# Reading a minibinder's interface with a putative pre-16S rRNA nuclease

The target, a putative pre-16S rRNA nuclease from Chloroflexineae: MNLTNEQTILGLDVGERRIGVAISDASARIAAPLTTIAAHPPERAIAQIARLVAERGVTRVVVGLPLTMRGEHGPQAVAVQRFADALAAALTCSVEMFDERLTSVAAEQMLRNLGLKPAKIKEQIDQVAASIILQDYLDAKAQREQRRGDS

The starting binder, 72 residues long: MSREDRREREARLHRKLDNEFTNMAWLLGFKDVEVIKGMFEGFHKYSIEEKKKILELMLEAYKEQEKARGLQ

This is the structural model for those sequences.
Amino acid sequence: MNLTNEQTILGLDVGERRIGVAISDASARIAAPLTTIAAHPPERAIAQIARLVAERGVTRVVVGLPLTMRGEHGPQAVAVQRFADALAAALTCSVEMFDERLTSVAAEQMLRNLGLKPAKIKEQIDQVAASIILQDYLDAKAQREQRRGDS
Amino acid sequence: MSREDRREREARLHRKLDNEFTNMAWLLGFKDVEVIKGMFEGFHKYSIEEKKKILELMLEAYKEQEKARGLQ
């Protein structure tokens, strides 16, 4: 993974209507919300993501895979996988899937804990969910690298 | 509750507060993740209680910004 050089990672929370976008710092240590884009038409969404990838020097895109609470691929997960496949075909950098169970709940709870009103929560939830997905990915990546370094 | 369980709970609280910080910094208008990372390096080292207080101050600043814009 990124052990020596800058690695900016983009995180996506792909919904039916909107895609939440988050970005990592160049050392892939923290995630922050970036923006929300329209999910349809998907070719426009892909073009917007490709532009972000080019503009920000993104080396990897992480897409949340909305598994059911039992860890199964439901209709939403199938649709997201199809979008990710189309995205991967349009990009020169890698596209990875990452388990996002409960991230929408976590995003809502975070915004409530910060004291935001319901309308602001709805406005921000997609970008915040994307940042949670990406941060969880970065944390898991760091733990995997730590275990390898310990052997 | 065991000592190990307490450490795990505290680590989860730190991670939660750290995540809240990066999102709150974005909400405050720091729309550059490299700037947020710089701020985070200082924030990350604080105790749970210090982190909570800083987040409360950041929320107060956010509310003042919204009031000045007429959005809240």

The site had two parts. Strands and a loop ran from the target's Ile23 to Pro33, mostly facing the binder's second helix. Beside them, a largely helical surface carrying the target's Met110, Leu114 and Ser131 met the first and third helices.

All structures and binding effects here were computed, and none was tested experimentally. Each variant was made from the best design so far, the incumbent, and compared with it.

1. The first variant changed glutamate 34 to histidine in the second helix. The glutamate lay against the target's Asp25, despite their like charges, and hydrogen-bonded to the backbone of Ala26. This binder was predicted to fall far short of the incumbent. It had no reliable pose, suggesting that the hydrogen bond mattered more than the repulsion.

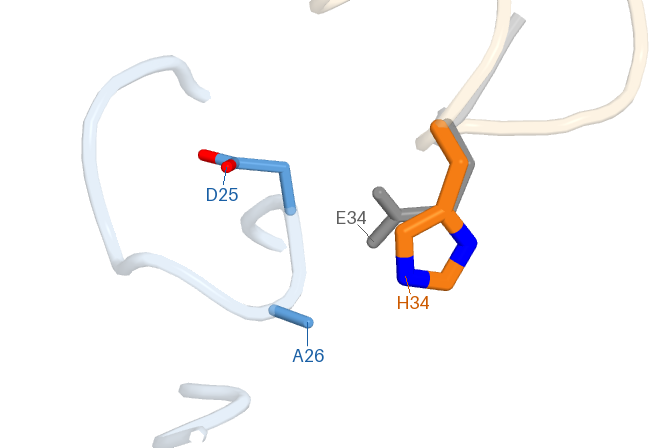
Glutamate 34 to histidine, overlaid on the incumbent's pose, with the old side chain gray, the new one orange and the target's Asp25 and Ala26 blue. Each close-up shows one of several predicted models, with close polar atoms joined by dashes; the text follows the consensus of the predictions, so the two can differ.

2. At the same spot beside the target's Asp25 and Ala26 came glutamate 34 to phenylalanine. With it, the binder became much weaker in the prediction and could not be placed with confidence. A phenyl ring cannot reproduce glutamate's hydrogen bonding and may have suited this polar loop poorly.

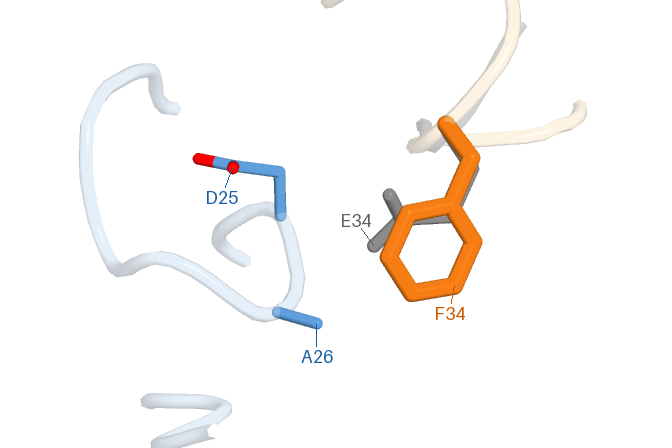
Glutamate 34 to phenylalanine, overlaid near the target's Asp25 and Ala26.

3. This variant paired arginine 15 to isoleucine with glutamate 34 to aspartate. The arginine, in the first helix, grazed the target's Asp139, while the glutamate held Ala26. Our model estimated a large loss of binding and gave no dependable pose. Aspartate keeps the charge but may have lacked the reach, although either mutation could have been responsible.

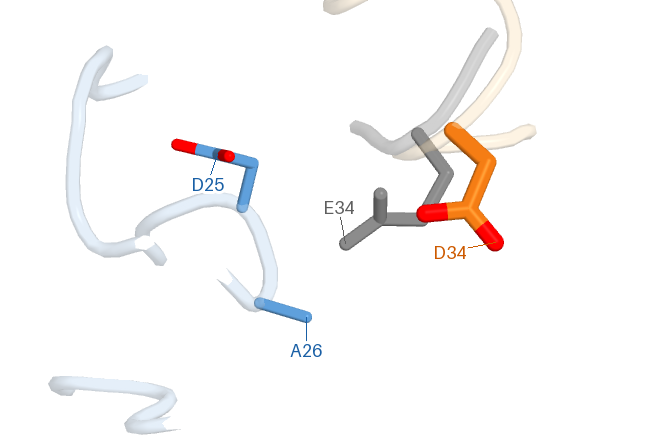
Glutamate 34 to aspartate, overlaid near the target's Asp25 and Ala26.

4. The third helix received tyrosine 62 to isoleucine and glutamate 66 to leucine. The tyrosine brushed the target's Lys120, and the glutamate formed a salt bridge with it. Predicted performance was about level with the incumbent, which stayed. The new Ile62 and Leu66 met the target's Leu114 and Leu116, respectively, and contacts shifted along the other helices. Hydrophobic packing may have offset the lost salt bridge.

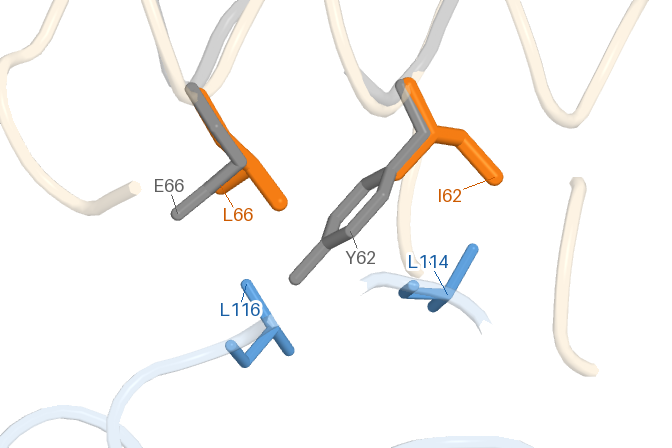
Tyrosine 62 to isoleucine and glutamate 66 to leucine, with the old binder overlaid on the new pose near the target's Leu114 and Leu116.

5. Next came histidine 44 to leucine, at a second-helix position that only just reached the target's Arg29. Once it was introduced, modeled binding became far weaker and the pose uncertain. Leucine offers arginine no polar partner, but so light a contact hardly explained so large a loss.

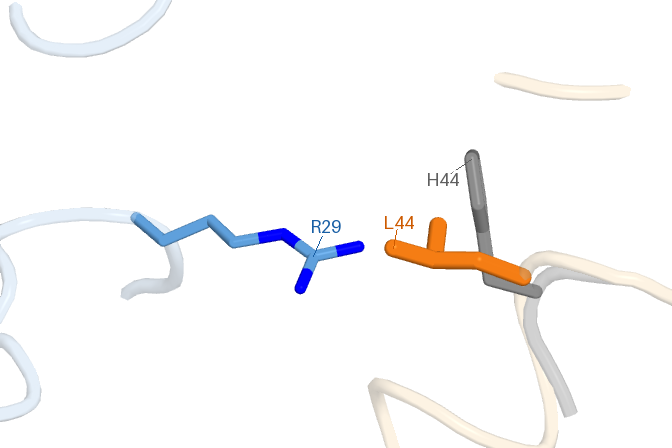
Histidine 44 to leucine, overlaid near the target's Arg29.

6. Leucine 28 to methionine altered a first-helix residue with no consistent target contact. Our model estimated sharply diminished binding, with no trustworthy placement. The contacts did not explain this; perhaps the leucine supported the binder's own fold.

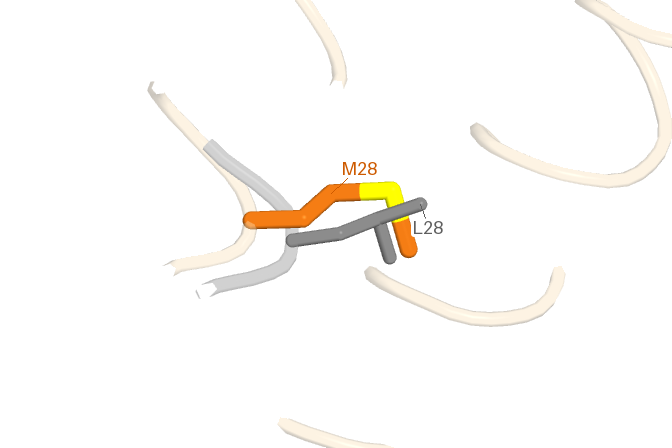
Leucine 28 to methionine, overlaid on the incumbent's pose, with no target residue close enough to draw.

7. Leucine 59 to lysine replaced a third-helix side chain that rested on the target's Leu114. The binder bearing it was predicted to underperform the incumbent by a wide margin, and its pose was unresolved. In this background, the interface may have depended on that hydrophobic pairing.

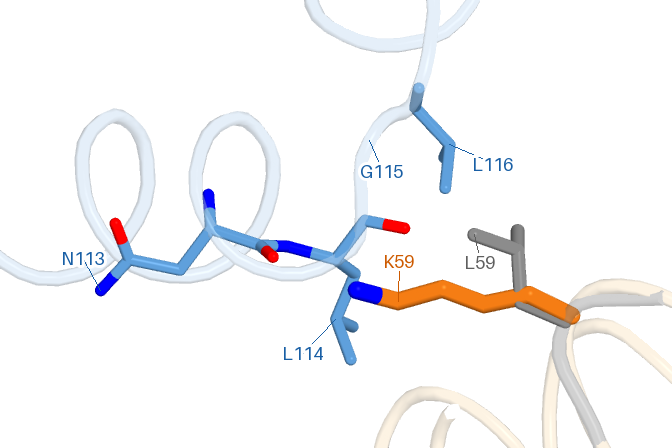
Leucine 59 to lysine, overlaid near the target's Asn113, Leu114, Gly115 and Leu116.

8. Glutamate 34 to leucine returned to the residue touching the target's Asp25 and Ala26. Computed binding became much weaker, with no convincing pose. Leucine is roughly glutamate's size but cannot hydrogen-bond through its side chain, again suggesting a need for a well-placed polar group.

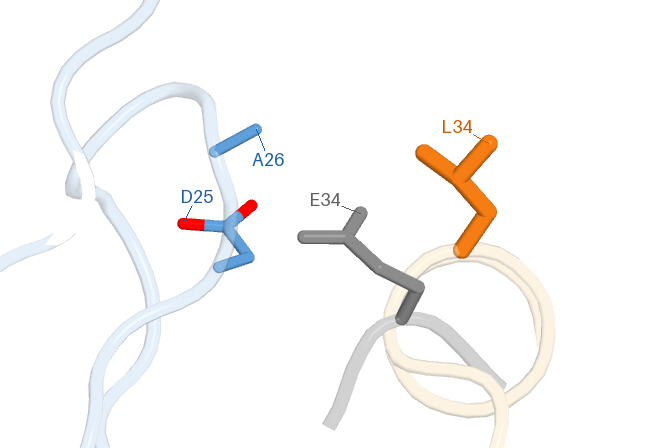
Glutamate 34 to leucine beside the target's Asp25 and Ala26.

9. Glutamate 41 to phenylalanine changed the second-helix residue that formed a salt bridge with the target's Arg29. Our model estimated a steep drop in binding and could not settle on a pose. An aromatic ring apparently could not stand in for the charge pair.

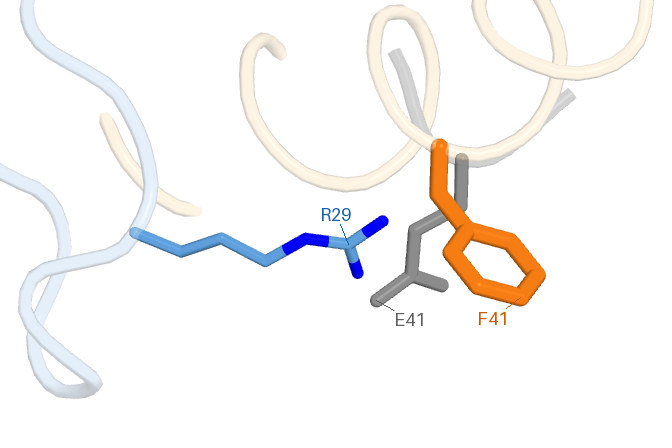
Glutamate 41 to phenylalanine, overlaid near the target's Arg29.

10. Leucine 55 to lysine affected a third-helix residue in glancing contact with the target's Leu114. This variant outperformed the incumbent in the prediction and took its place. The lysine touched Leu114 just as lightly, leaving the gain unexplained by contacts. A charged side chain may have suited a partly exposed position.

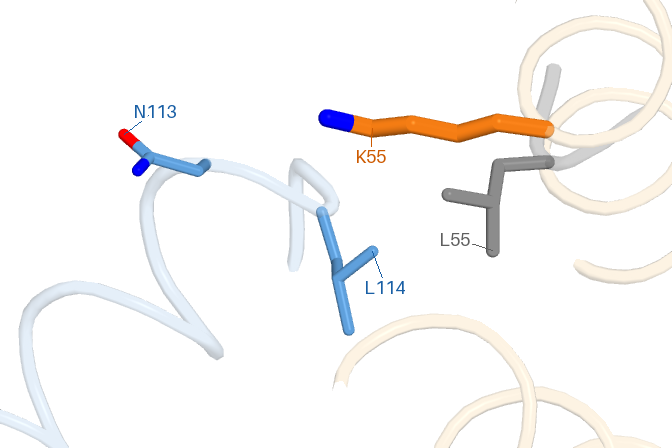
Leucine 55 to lysine beside the target's Asn113 and Leu114.

11. With Lys55 carried forward, the second helix received phenylalanine 40 to tryptophan and histidine 44 to arginine. In the incumbent, the phenylalanine lay on the target's Ile30 and the histidine hydrogen-bonded to Arg29. Modeled binding became neither tighter nor weaker, and neither mutation was kept. The tryptophan covered both target residues, while the new arginine put positive charge near Arg29. Extra packing and repulsion may have canceled out.

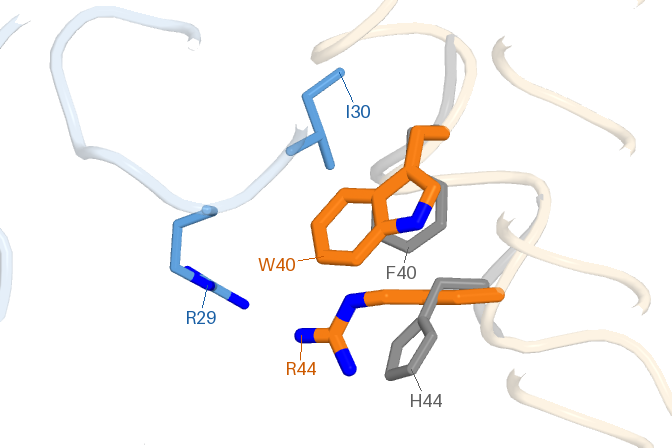
Phenylalanine 40 to tryptophan and histidine 44 to arginine beside the target's Arg29 and Ile30.

12. Asparagine 19 to phenylalanine came together with leucine 59 to lysine. The asparagine, in the first helix, skimmed the target's Met110 and Gln135, and the leucine sat against Leu114. Our model estimated that the pair boosted binding, and both were kept. The phenylalanine nestled against the target's Met110, Ser131, Ile132 and Gln135. The lysine retained the Leu114 contact and hydrogen-bonded to the target's Asn113 backbone. The ring plausibly filled an underused patch, especially as the lysine alone had fared badly in variant 7. However, the binder now also carried Lys55, so neither mutation's share was isolated.

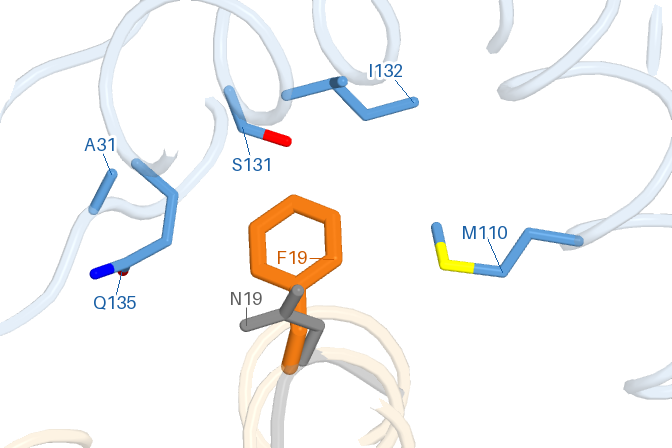
Asparagine 19 to phenylalanine among the target's Met110, Ser131, Ile132 and Gln135.

13. Lysine 37 to arginine altered a second-helix residue that touched the target's Ile30, formed a salt bridge with Asp25 and hydrogen-bonded to Ser27. The variant was predicted to perform like the incumbent and was set aside. Arginine preserved those interactions and also reached the target's like-charged Arg29. Either positive side chain seemed able to do the job.

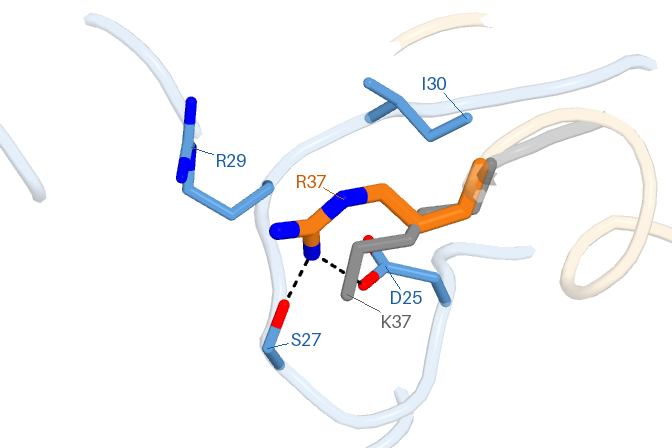
Lysine 37 to arginine beside the target's Asp25, Ser27, Arg29 and Ile30.

14. Glutamate 20 to leucine changed a first-helix residue lying against the target's Met110. With this mutation, predicted binding became weaker. The leucine reached both Met110 and Leu114, but the binder's Glu66 lost its salt bridge to the target's Lys120. That loss may have contributed, although variant 4 had given up the same bridge at no net cost.

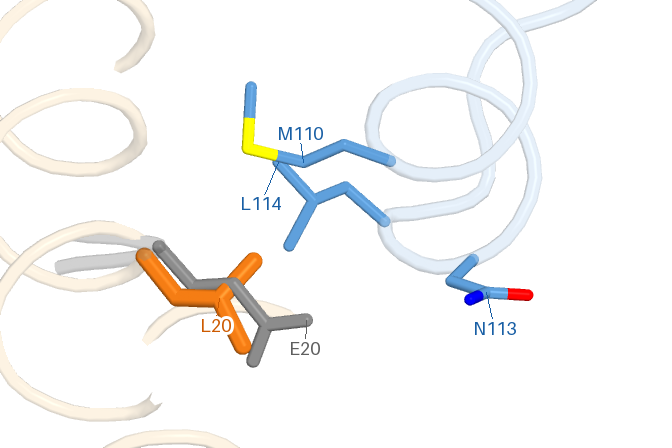
Glutamate 20 to leucine beside the target's Met110, Asn113 and Leu114.

15. Glutamate 20 to valine was combined with threonine 22 to glutamate. These first-helix residues had touched the target's Met110 and Ile30, respectively. Our model estimated greatly diminished binding and offered no reliable pose. Valine is a poor helix former, and a new charge beside Ile30 could have been costly, but the two effects could not be separated.

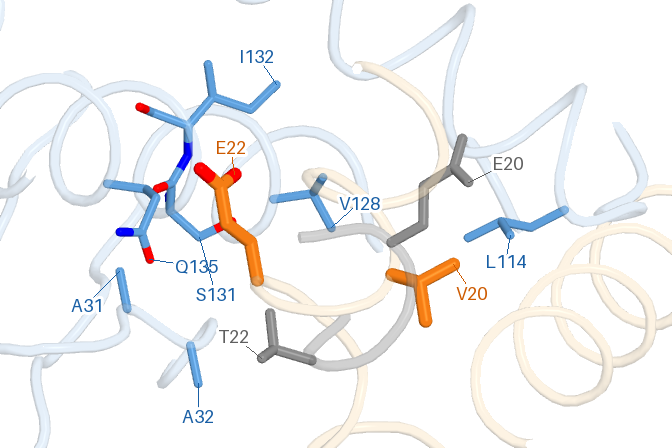
Glutamate 20 to valine and threonine 22 to glutamate, overlaid near target residues including Ala31, Leu114, Ser131 and Gln135.

16. Asparagine 23 to methionine replaced a first-helix residue that contacted the target's Pro33 and Met110 and hydrogen-bonded to Ser131. This binder was predicted to outperform the incumbent and succeeded it. Methionine packed against all three and Val128, while the binder's Leu27 lost touch with the target's Gln124. In this mostly nonpolar patch, a flexible hydrophobic chain was probably worth more than the hydrogen bond.

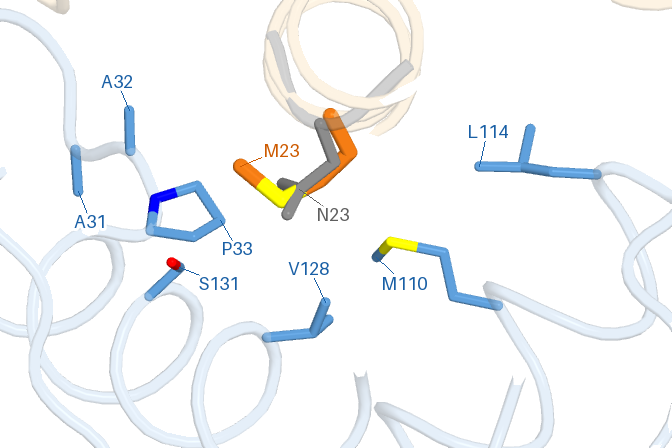
Asparagine 23 to methionine among the target's Pro33, Met110, Val128 and Ser131.

17. The third helix received lysine 59 to tyrosine and glutamate 66 to proline. The lysine engaged the target's Leu114 and the backbone of Asn113, while the glutamate now only grazed Lys120. Once both were introduced, computed binding became weaker. Tyrosine lay on the target's Leu114 and Gly115 without the hydrogen bond, proline made no lasting contact, and the binder's Lys37 gained a contact with the target's Arg29. The missing bond or proline's disruption of the helix could have been the cause.

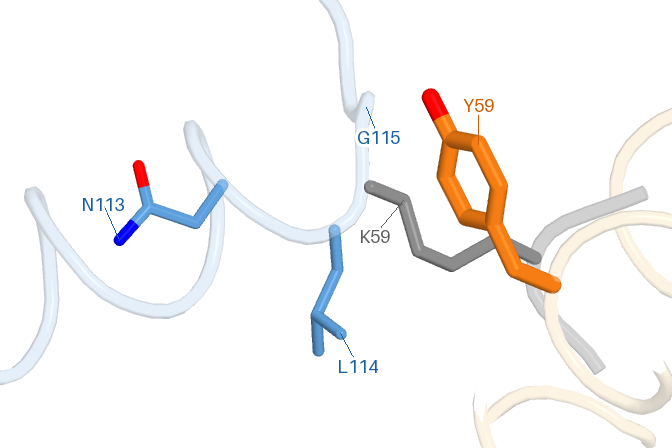
Lysine 59 to tyrosine beside the target's Asn113, Leu114 and Gly115.

The best design overall was variant 16: MSREDRREREARLHRKLDFEFTMMAWLLGFKDVEVIKGMFEGFHKYSIEEKKKIKELMKEAYKEQEKARGLQ

It carried asparagine 19 to phenylalanine, asparagine 23 to methionine, leucine 55 to lysine and leucine 59 to lysine. Its predicted binding ranked far above that of the start, with a confidently modeled interface.

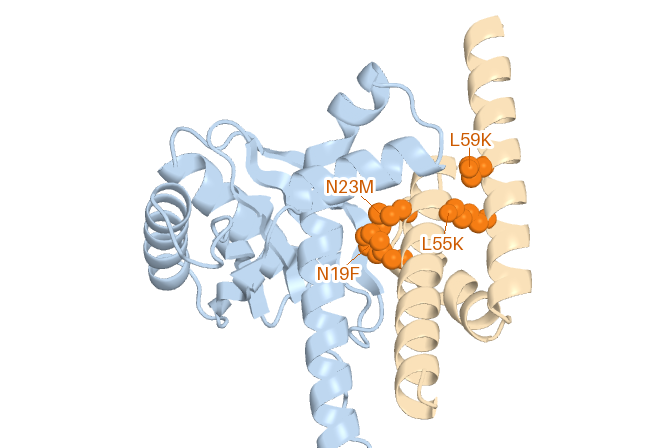
The final complex, with the target pale blue, the binder pale orange and side chains that differ from the start as orange spheres.

Against the target's helical surface, the predictions favored sizable hydrophobic side chains around Met110, Val128 and Ile132: the binder's Met23 and, as part of a pair with Lys59, Phe19. They also favored lysine at binder position 55, at the margin near the target's Leu114. The binder's Trp26 and Val33 packed broadly, but were never varied.

Along the target's strands and loop, the predictions favored packing around Ile30 from the binder's Thr22, Ile36 and Phe40, bordered by specific polar partners. Those were glutamate at 34 for the target's Ala26 backbone, lysine or arginine at 37 for its Asp25, and glutamate at 41 for its Arg29.

The predictions argued against replacing either of those glutamates, and against leucine at binder positions 20 or 44, methionine at 28, or lysine at 59 on its own. They also disfavored two binder pairings, Val20 with Glu22 and Tyr59 with Pro66.